# Fitting a β-sheet minibinder to the loops of diheme cytochrome c-553

A site made mostly of loops poses an awkward chemical problem. Exposed backbone groups need hydrogen-bond partners, charged side chains lie beside hydrophobic ones, and a binder has to repay the cost of stripping water from the polar groups it covers. Here that surface belongs to diheme cytochrome c-553 from Bacteroidota, and the binder is a 76-residue miniprotein that meets it with four strands and their loops.

The target, possibly one domain of the full protein: MKRFLYLATVAMSTAFIACNETAGKDGDKEPVTEAQLAARGKYLVTVIGCGDCHTPKIMTPQGPVPDTTKLLSGYDVAAGPLGQFDTAITRDGRWALLKGDLTAAVGPWGITYAANLTPDDTGLGGWTYDNFRRAIKEGKYRGVEQSRPLMPPMPTQSLAQLTDEDVKSIYEYLKTIKPVKNLVPQAVLNPPPPPAAH

The starting binder: MIEIISKETGINYEYGFGILRIRVKASKEELKEAVEILKKEAEKFKKENGFDSFESLVFPQSDDLIQIEFEFRKKQ

In silico complex, binder last:
């Protein structure tokens, strides 16, 4: 009784094999287009959450919402400076401060600002893929081989896990978004802590 | 041999920083020479805009196109 069910399954498998032979080419894969890479890049940028820190927000009574006119444009200089605040809580490394819209952070490393990821000249407009790949995979500031590391809160160790194709996908997507002119401030970096006295 | 293709600037006086971005037609072998020549432009920009220091970043773009950025900072 159960052997007749397996015979039907085998016949279905044989039909699929025959269909594949009559359908033409075996084993060939179509090249992935830039549009297909960009579509996957949009998905990856969304689920990784690049916009959480790199997109300015509009503050509402219900909390911050993304400013979609400034998608991925980084810390919005036109909204004004960070202002005055006391950084003492961050000095021992137990706490960091995040700006309410997440586009700036203060920690033991100093002050960091979310970069402009748009294809504008104030963003990624002058970047090659090699610059982008090195920034993402190797955590290098501006993707320059001999530069300093990217600083927190950029999740460089997690981003280094991306495949080369997914990094390319993100790069292709970022080239397609609206350019936004926004010259983000340089980080203000603290010196490294001294070695332990003991 | 070294030809300036474009020059762009950005200044934020409240944050005390500036950028001078220069794209040059030059080979990778000419890179050090191009940086040294363009440092004179950066010194002029620094003095004219009241900056205290600058650093250079080099972005090779293609076989004959290099982007050089000078990042300026005020002493805090």
């Amino acid at each position: 009784m159960k052997r007749f069910l397996y015979l039907a399954t085998v016949a279905m498998s044989t039909a699929f094999i025959a269909c594949n032979e009559t359908a033409g080419k075996d084993g060939d894969k179509e090249p992935v287009t830039e549009a297909q890479l960009a579509a996957r890049g949009k998905y990856l940028v969304t689920v990784i959450g690049c916009g959480d820190c790199h997109t300015p927000k509009i503050m509402t009574p219900q909390g911050p919402v993304p400013d979609t006119t400034k998608l991925l444009s980084g810390y919005d200089v036109a909204a004004g400076p960070l202002g005055q605040f006391d950084t003492a809580i961050t000095r021992d490394g137990r706490w960091a401060l995040l700006k309410g819209d997440l586009t700036a952070a203060v920690g033991p490393w100093g002050i960091t600002y979310a970069a402009n990821l748009t294809p504008d000249d104030t963003g990624l407009g002058g970047w090659t893929y090699d610059n982008f790949r090195r920034a993402i995979k190797e955590g290098k500031y501006r993707g320059v081989e001999q530069s300093r590391p990217l600083m927190p809160p950029m999740p460089t160790q997690s981003l280094a896990q991306l495949t080369d194709e997914d990094v390319k996908s993100i790069y292709e997507y970022l080239k397609t978004i609206k350019p936004v002119k926004n010259l983000v401030p340089q980080a203000v970096l603290n010196p490294p802590p001294p070695p332990a006295a003991h | 041999m070294i030809e300036i293709i474009s020059k762009e600037t950005g200044i934020n006086y409240e944050y005390g920083f500036g950028i001078l971005r220069i794209r040059v037609k030059a080979s990778k072998e000419e890179l050090k020479e191009a940086v040294e020549i363009l440092k004179k432009e950066a010194e002029k920009f620094k003095k004219e805009n009241g900056f205290d220091s600058f650093e250079s970043l080099v972005f090779p773009q293609s076989d004959d196109l290099i982007q050089i950025e000078f990042e300026f900072r005020k002493k805090q």

Nothing here has been tested at the bench: the structures and all effects on binding are a model's predictions. Each trial makes swaps in the baseline, the best binder so far.

## Trial 1: Arg for Glu8, Ile for Tyr15, Thr for Arg73

The binder gets arginine in place of Glu8, isoleucine in place of Tyr15 and threonine in place of Arg73. Glu8 lies against the target's Asp121. Tyr15, in a loop, hydrogen-bonds to target Tyr75 and the Gly80 backbone, and Arg73 to target Gln186 and the Ala187 backbone.

Predicted affinity decreases. The variant cannot be docked with confidence, and no single swap can be blamed.

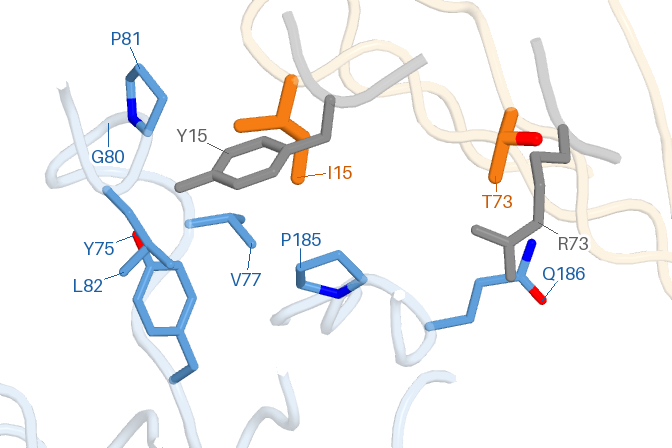
Isoleucine in place of Tyr15 and threonine in place of Arg73, with old side chains gray, new ones orange, and target residues including Tyr75, Pro81 and Gln186 blue. Each close-up shows one of several predicted models, with close polar atoms joined by dashes; the discussion ignores those that don't recur across predictions.

## Trial 2: Gln for Tyr15

The only swap is glutamine in place of Tyr15, whose ring rests among the target's Tyr75, Pro81, Tyr113 and Pro185.

This is predicted to be deleterious, and no reliable pose emerges. Glutamine can hydrogen-bond, but probably cannot replace a broad aromatic face against prolines and tyrosines.

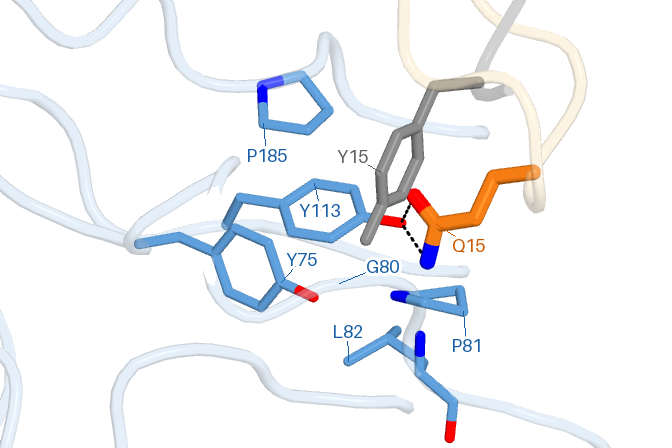
Glutamine in place of Tyr15, with target Tyr75, Pro81, Tyr113 and Pro185.

## Trial 3: Met for Phe59, Lys for Glu71, Leu for Phe72

This trial puts methionine in place of Phe59, lysine in place of Glu71 and leucine in place of Phe72. Phe59 touches target Asn131, Arg142 and Val144, Glu71 pairs with that same arginine, and the Phe72 backbone bonds to target Gln186.

Computed binding goes down, leaving the placement uncertain. Reversing a charge beside the arginine is a plausible cause, though it is not isolated.

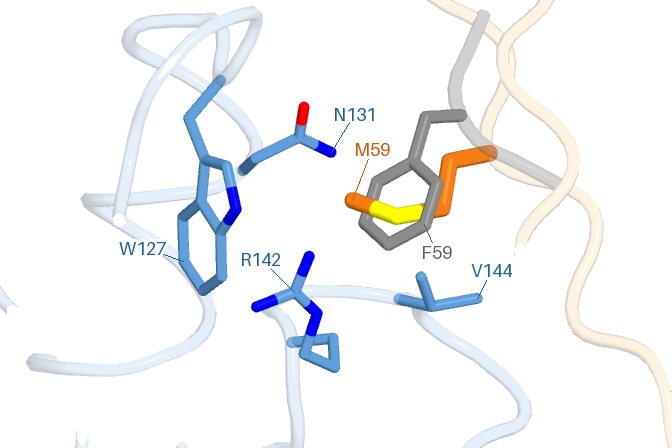
Methionine in place of Phe59, with target Trp127, Asn131, Arg142 and Val144.

## Trial 4: Tyr for Glu8, Ala for Gly18, Ser for Gln61

Next come tyrosine in place of Glu8, alanine in place of Gly18 and serine in place of Gln61. On strand 1, Glu8 faces the like charge of target Asp121. Gly18 grazes target Gln186, and Gln61 bonds to the target's Gly126 backbone.

Predicted affinity increases, and all three swaps enter the baseline. Tyr8 only brushes target Thr122, and the other two make no lasting contact. Relief of charge repulsion may contribute, but new contacts do not explain the gain.

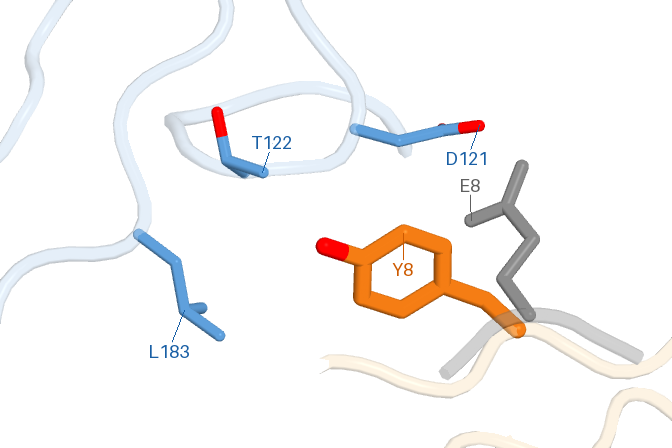
Tyrosine in place of Glu8, with target Asp121, Thr122 and Leu183.

## Trial 5: Tyr for Phe54

Strand 3 receives tyrosine in place of Phe54, which has no persistent contact with the target.

The swap is predicted to be neutral and is not kept. Tyrosine also stays clear of the target, so its hydroxyl presumably adds little.

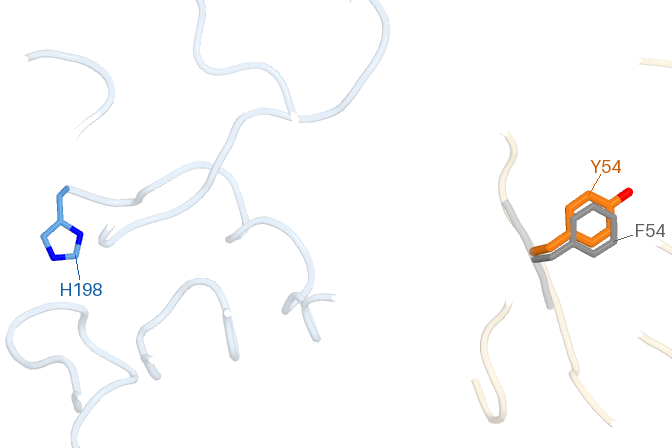
Tyrosine in place of Phe54, with target His198.

## Trial 6: Asn for Tyr15, Leu for Phe54, Val for Glu71

The variant has asparagine in place of Tyr15, leucine in place of Phe54 and valine in place of Glu71. Tyr15 still lies against target Tyr75 and Pro81, Phe54 is unengaged, and Glu71 bonds to target Tyr141 and Arg142.

This is expected to be a much weaker binder, with no dependable pose. Losing the Tyr15 ring is a likely contributor, given trial 2.

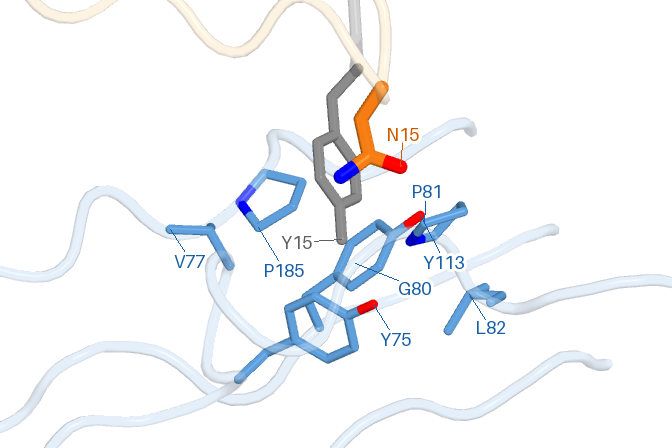
Asparagine in place of Tyr15, with target Tyr75, Pro81 and Pro185.

## Trial 7: Leu for Tyr15, Tyr for Arg23, Trp for Phe59

Here the binder carries leucine in place of Tyr15, tyrosine in place of Arg23 and tryptophan in place of Phe59. Tyr15 occupies its proline-lined patch, Arg23 skims target Asp121, Gly125 and Gly126, and Phe59 covers target Asn131, Arg142 and Val144.

Computed binding falls sharply, and the complex has no trustworthy geometry. Hydrophobicity alone may not suffice at position 15, although either new aromatic could also be at fault.

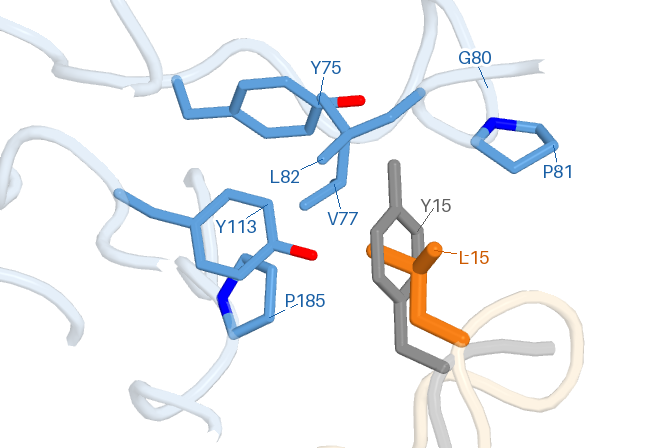
Leucine in place of Tyr15, with target Tyr75, Pro81 and Pro185.

## Trial 8: Asn for Tyr8

Strand 1 takes asparagine in place of Tyr8, which just reaches target Thr122.

The swap is predicted to be harmful, and no convincing pose is found. So faint an original contact does not explain the loss.

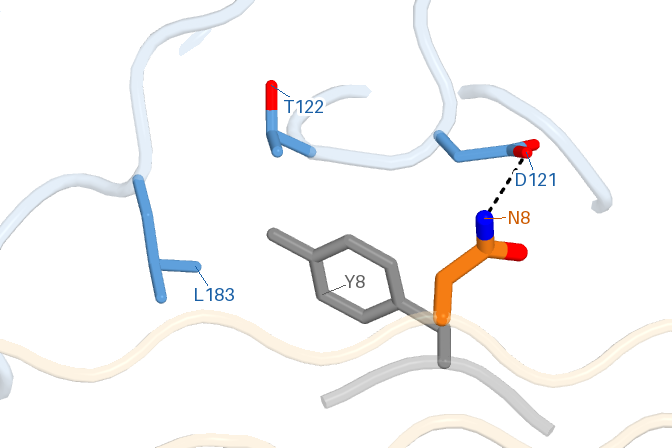
Asparagine in place of Tyr8, with target Asp121, Thr122 and Leu183.

## Trial 9: Gln for Glu14, Asn for Phe17, Leu for Glu71

The swaps are glutamine in place of Glu14, asparagine in place of Phe17 and leucine in place of Glu71. Glu14 leans on target Pro81, Phe17 covers target Leu183 through Pro185, and Glu71 engages target Tyr141 and Arg142.

Predicted affinity is about unchanged, so the baseline stands. Gln14 makes only glancing contacts, Asn17 meets target Gln186, and Leu71 stays against target Tyr141. Either the lost salt bridge matters little, or new hydrogen bonds, such as binder Asn12 to the target's Leu183 backbone, compensate.

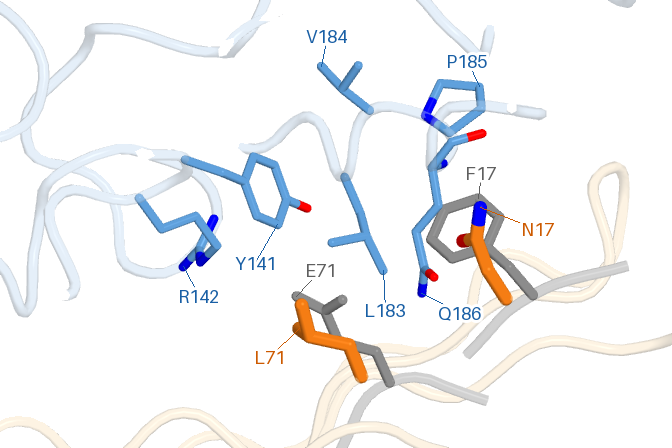
Asparagine in place of Phe17 and leucine in place of Glu71, with target Tyr141, Arg142, Leu183 and Gln186.

## Trial 10: Asn for Phe17, Met for Phe59, Lys for Ser62

This trial combines asparagine in place of Phe17, methionine in place of Phe59 and lysine in place of Ser62. Phe17 lies along target Leu183 through Pro185, Phe59 meets target Asn131, Arg142 and Val144, and Ser62 has no regular partner.

Predicted affinity increases greatly, making this the baseline. Asn17 touches target Gln186, Met59 reaches target Trp127, and Lys62 grazes target Thr128. The whole binder shifts: Glu14 now bonds to the backbone of target Leu82 and Gly83, while Tyr15 trades packing against target Tyr75 and Gly80 for Ile111.

Exchanging rigid rings for smaller or more flexible side chains may let the sheet settle better. No swap earns the credit alone, and both Asn17 and Met59 appear in earlier combinations that bring no gain.

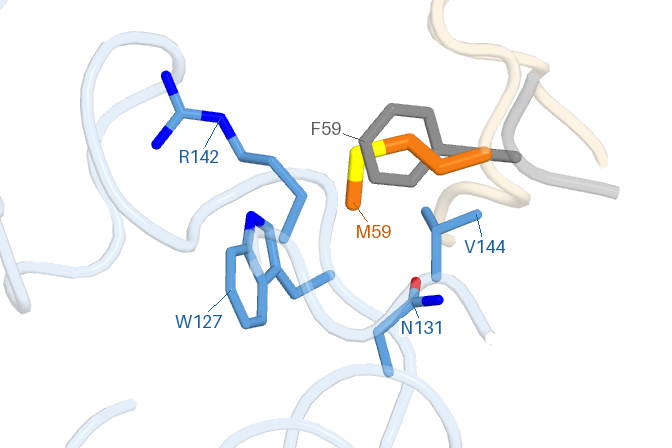
Methionine in place of Phe59, with target Trp127, Asn131, Arg142 and Val144.

## Trial 11: Asn for Tyr8

The swap is again asparagine in place of Tyr8, whose ring now presses against target Asp121, Thr122 and Lys181.

This time it is predicted to be beneficial, and it is kept. Asn8 retains contact with target Thr122, while binder Ser6 gains a hydrogen bond to target Asp121 and binder Ile19 meets target Leu183. In the shifted pose, a smaller residue probably lets its neighbours approach, which could explain the contrast with trial 8.

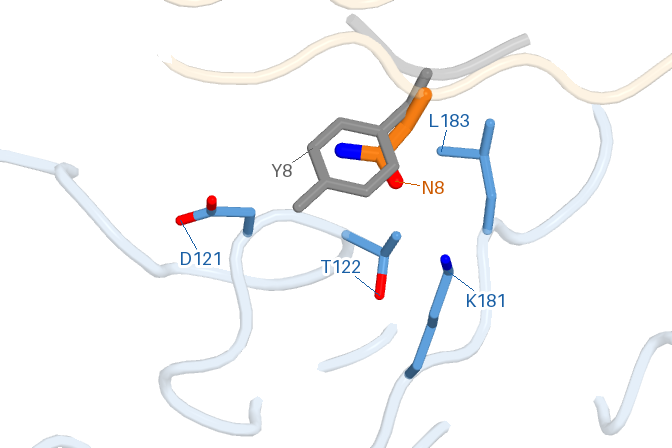
Asparagine in place of Tyr8, with target Asp121, Thr122 and Lys181.

## Trial 12: Gln for Ser6, Lys for Arg21, Asn for Glu69

The sheet receives glutamine in place of Ser6, lysine in place of Arg21 and asparagine in place of Glu69. Ser6 bonds to target Asp121, Arg21 to the target backbone from Asp121 through Gly123, and Glu69 forms a salt bridge with target Arg142.

Computed binding goes down steeply, with no credible docking. Lysine probably cannot reproduce arginine's spread of hydrogen bonds, and asparagine lacks glutamate's charge, but the three effects cannot be separated.

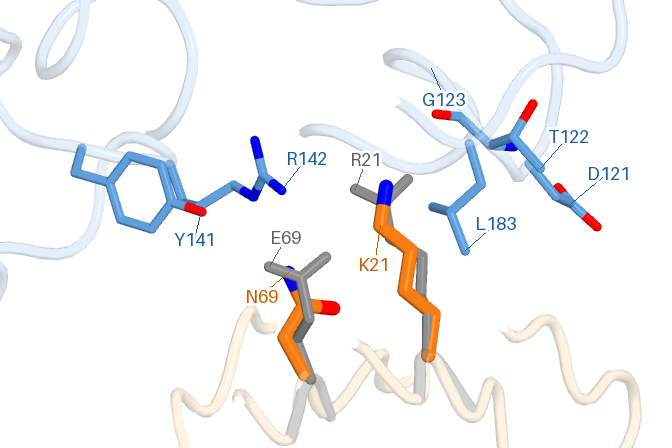
Lysine in place of Arg21 and asparagine in place of Glu69, overlaid on the baseline pose, with target Asp121, Thr122, Gly123 and Arg142.

## Trial 13: Lys for Arg23, His for Gln67, Val for Arg73

Now the binder has lysine in place of Arg23, histidine in place of Gln67 and valine in place of Arg73. Arg23 pairs with target Asp121, Gln67 lightly touches the same loop, and Arg73 contacts target Gln186 and Pro193.

Together they are predicted to be harmless, but are not carried forward. Lys23 preserves the salt bridge, His67 bonds to the target's Gly125 backbone, and Val73 scarcely reaches target Gln186. Gains and losses appear to cancel.

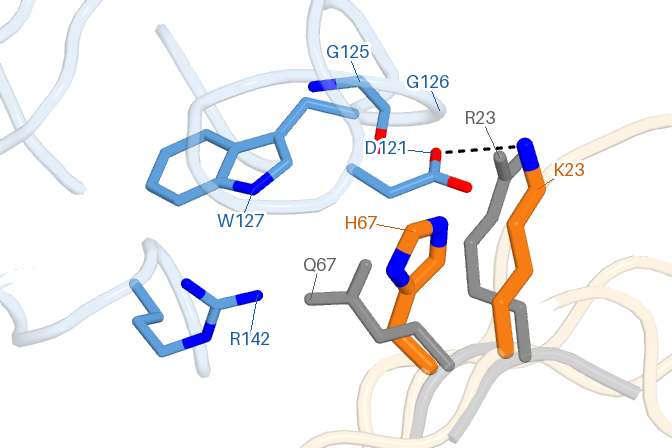
Lysine in place of Arg23 and histidine in place of Gln67, with target Asp121, Gly125 and Trp127.

## Trial 14: Ser for Glu14, Tyr for Phe54, Ala for Arg73

This variant has serine in place of Glu14, tyrosine in place of Phe54 and alanine in place of Arg73. Glu14 holds the backbone of target Leu82 and Gly83, Phe54 now touches target His198, and Arg73 bonds to target Gln186.

A weaker binder is expected. Ser14 merely brushes target Pro81, and the other two lose their contacts. Since Tyr54 and a shortened residue 73 are tolerated in earlier trials, serine's short reach is the leading suspect.

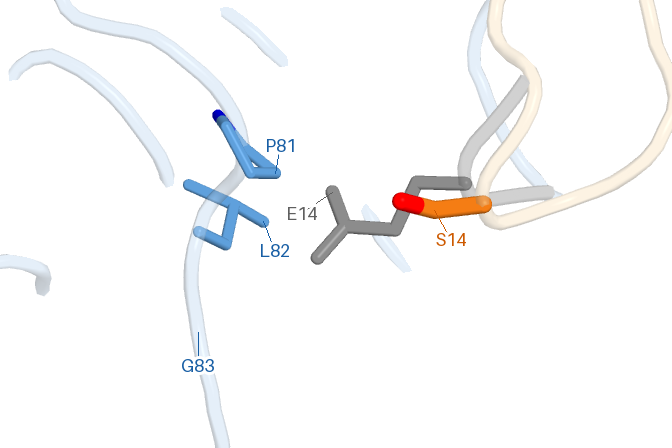
Serine in place of Glu14, with target Pro81, Leu82 and Gly83.

## Trial 15: Leu for Ser61

Strand 3 takes leucine in place of Ser61, which hydrogen-bonds to the target's Gly126 backbone.

Computed binding goes up, and leucine joins the baseline. It lies against target Gly126 and Trp127, while neighbouring binder Lys62 gains a backbone-to-backbone hydrogen bond with that glycine. Nonpolar packing likely helps seat the strand against the loop.

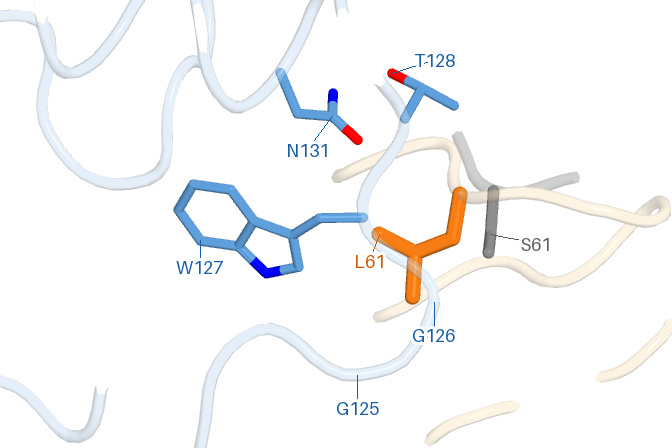
Leucine in place of Ser61, with target Gly126, Trp127 and Thr128.

## Trial 16: Phe for Glu71

Strand 4 takes phenylalanine in place of Glu71, which now hydrogen-bonds to target Tyr141 and Gln186.

Predicted affinity holds about level, and the baseline keeps glutamate. The ring rests against the same residues, so packing apparently substitutes for hydrogen bonding.

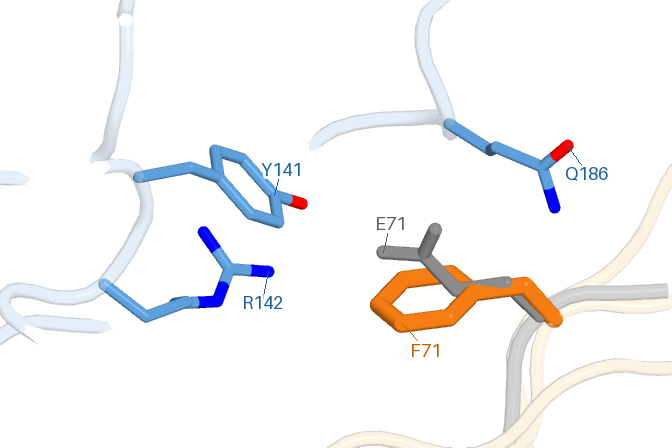
Phenylalanine in place of Glu71, with target Tyr141, Arg142 and Gln186.

## The resulting design

The best design comes from trial 15 and is predicted to bind far more strongly than the start, with a confidently modelled interface. It carries Asn8, Asn17, Ala18, Met59, Leu61 and Lys62.

Its sequence: MIEIISKNTGINYEYGNAILRIRVKASKEELKEAVEILKKEAEKFKKENGFDSFESLVMPLKDDLIQIEFEFRKKQ

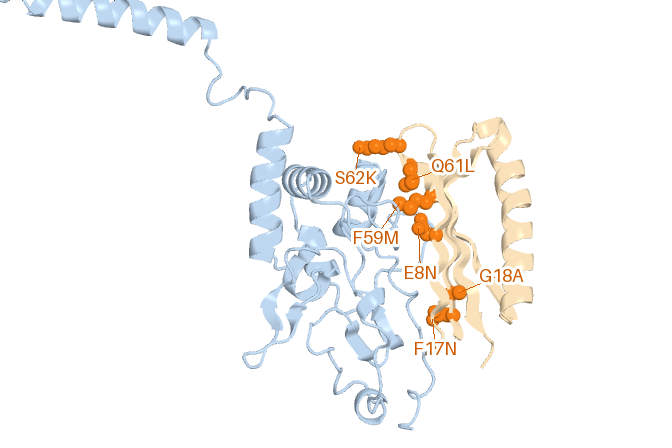
The whole final complex, with the target pale blue, the binder pale orange, and side chains that differ from the start as orange spheres.

## What this target wants from a binder

The predictions favor long polar side chains that reach the target's exposed backbone: binder Glu14 at target Leu82 and Gly83, and binder Arg21 at target Asp121 and Thr122. They also favor complementary charges, with arginine or lysine at binder position 23 facing target Asp121 and glutamate at 69 facing target Arg142. These preferences rest on contacts and combined swaps.

Single swaps support tyrosine at binder position 15, leucine at 61 against target Trp127 and, only in the shifted pose, asparagine at 8. Binder Asn17, Met59 and Lys62 are favored as a set. Position 71 accepts glutamate, leucine or phenylalanine against target Tyr141.

The predictions argue against replacing binder Tyr15, since every variant lacking it loses ground, although all precede the shift. More tentatively, they discourage shortening Glu14, disturbing Ser6, Arg21 and Glu69 together, or adding like charges beside target Asp121 and Arg142. A swap that fails in one pose is worth trying again once the binder has moved.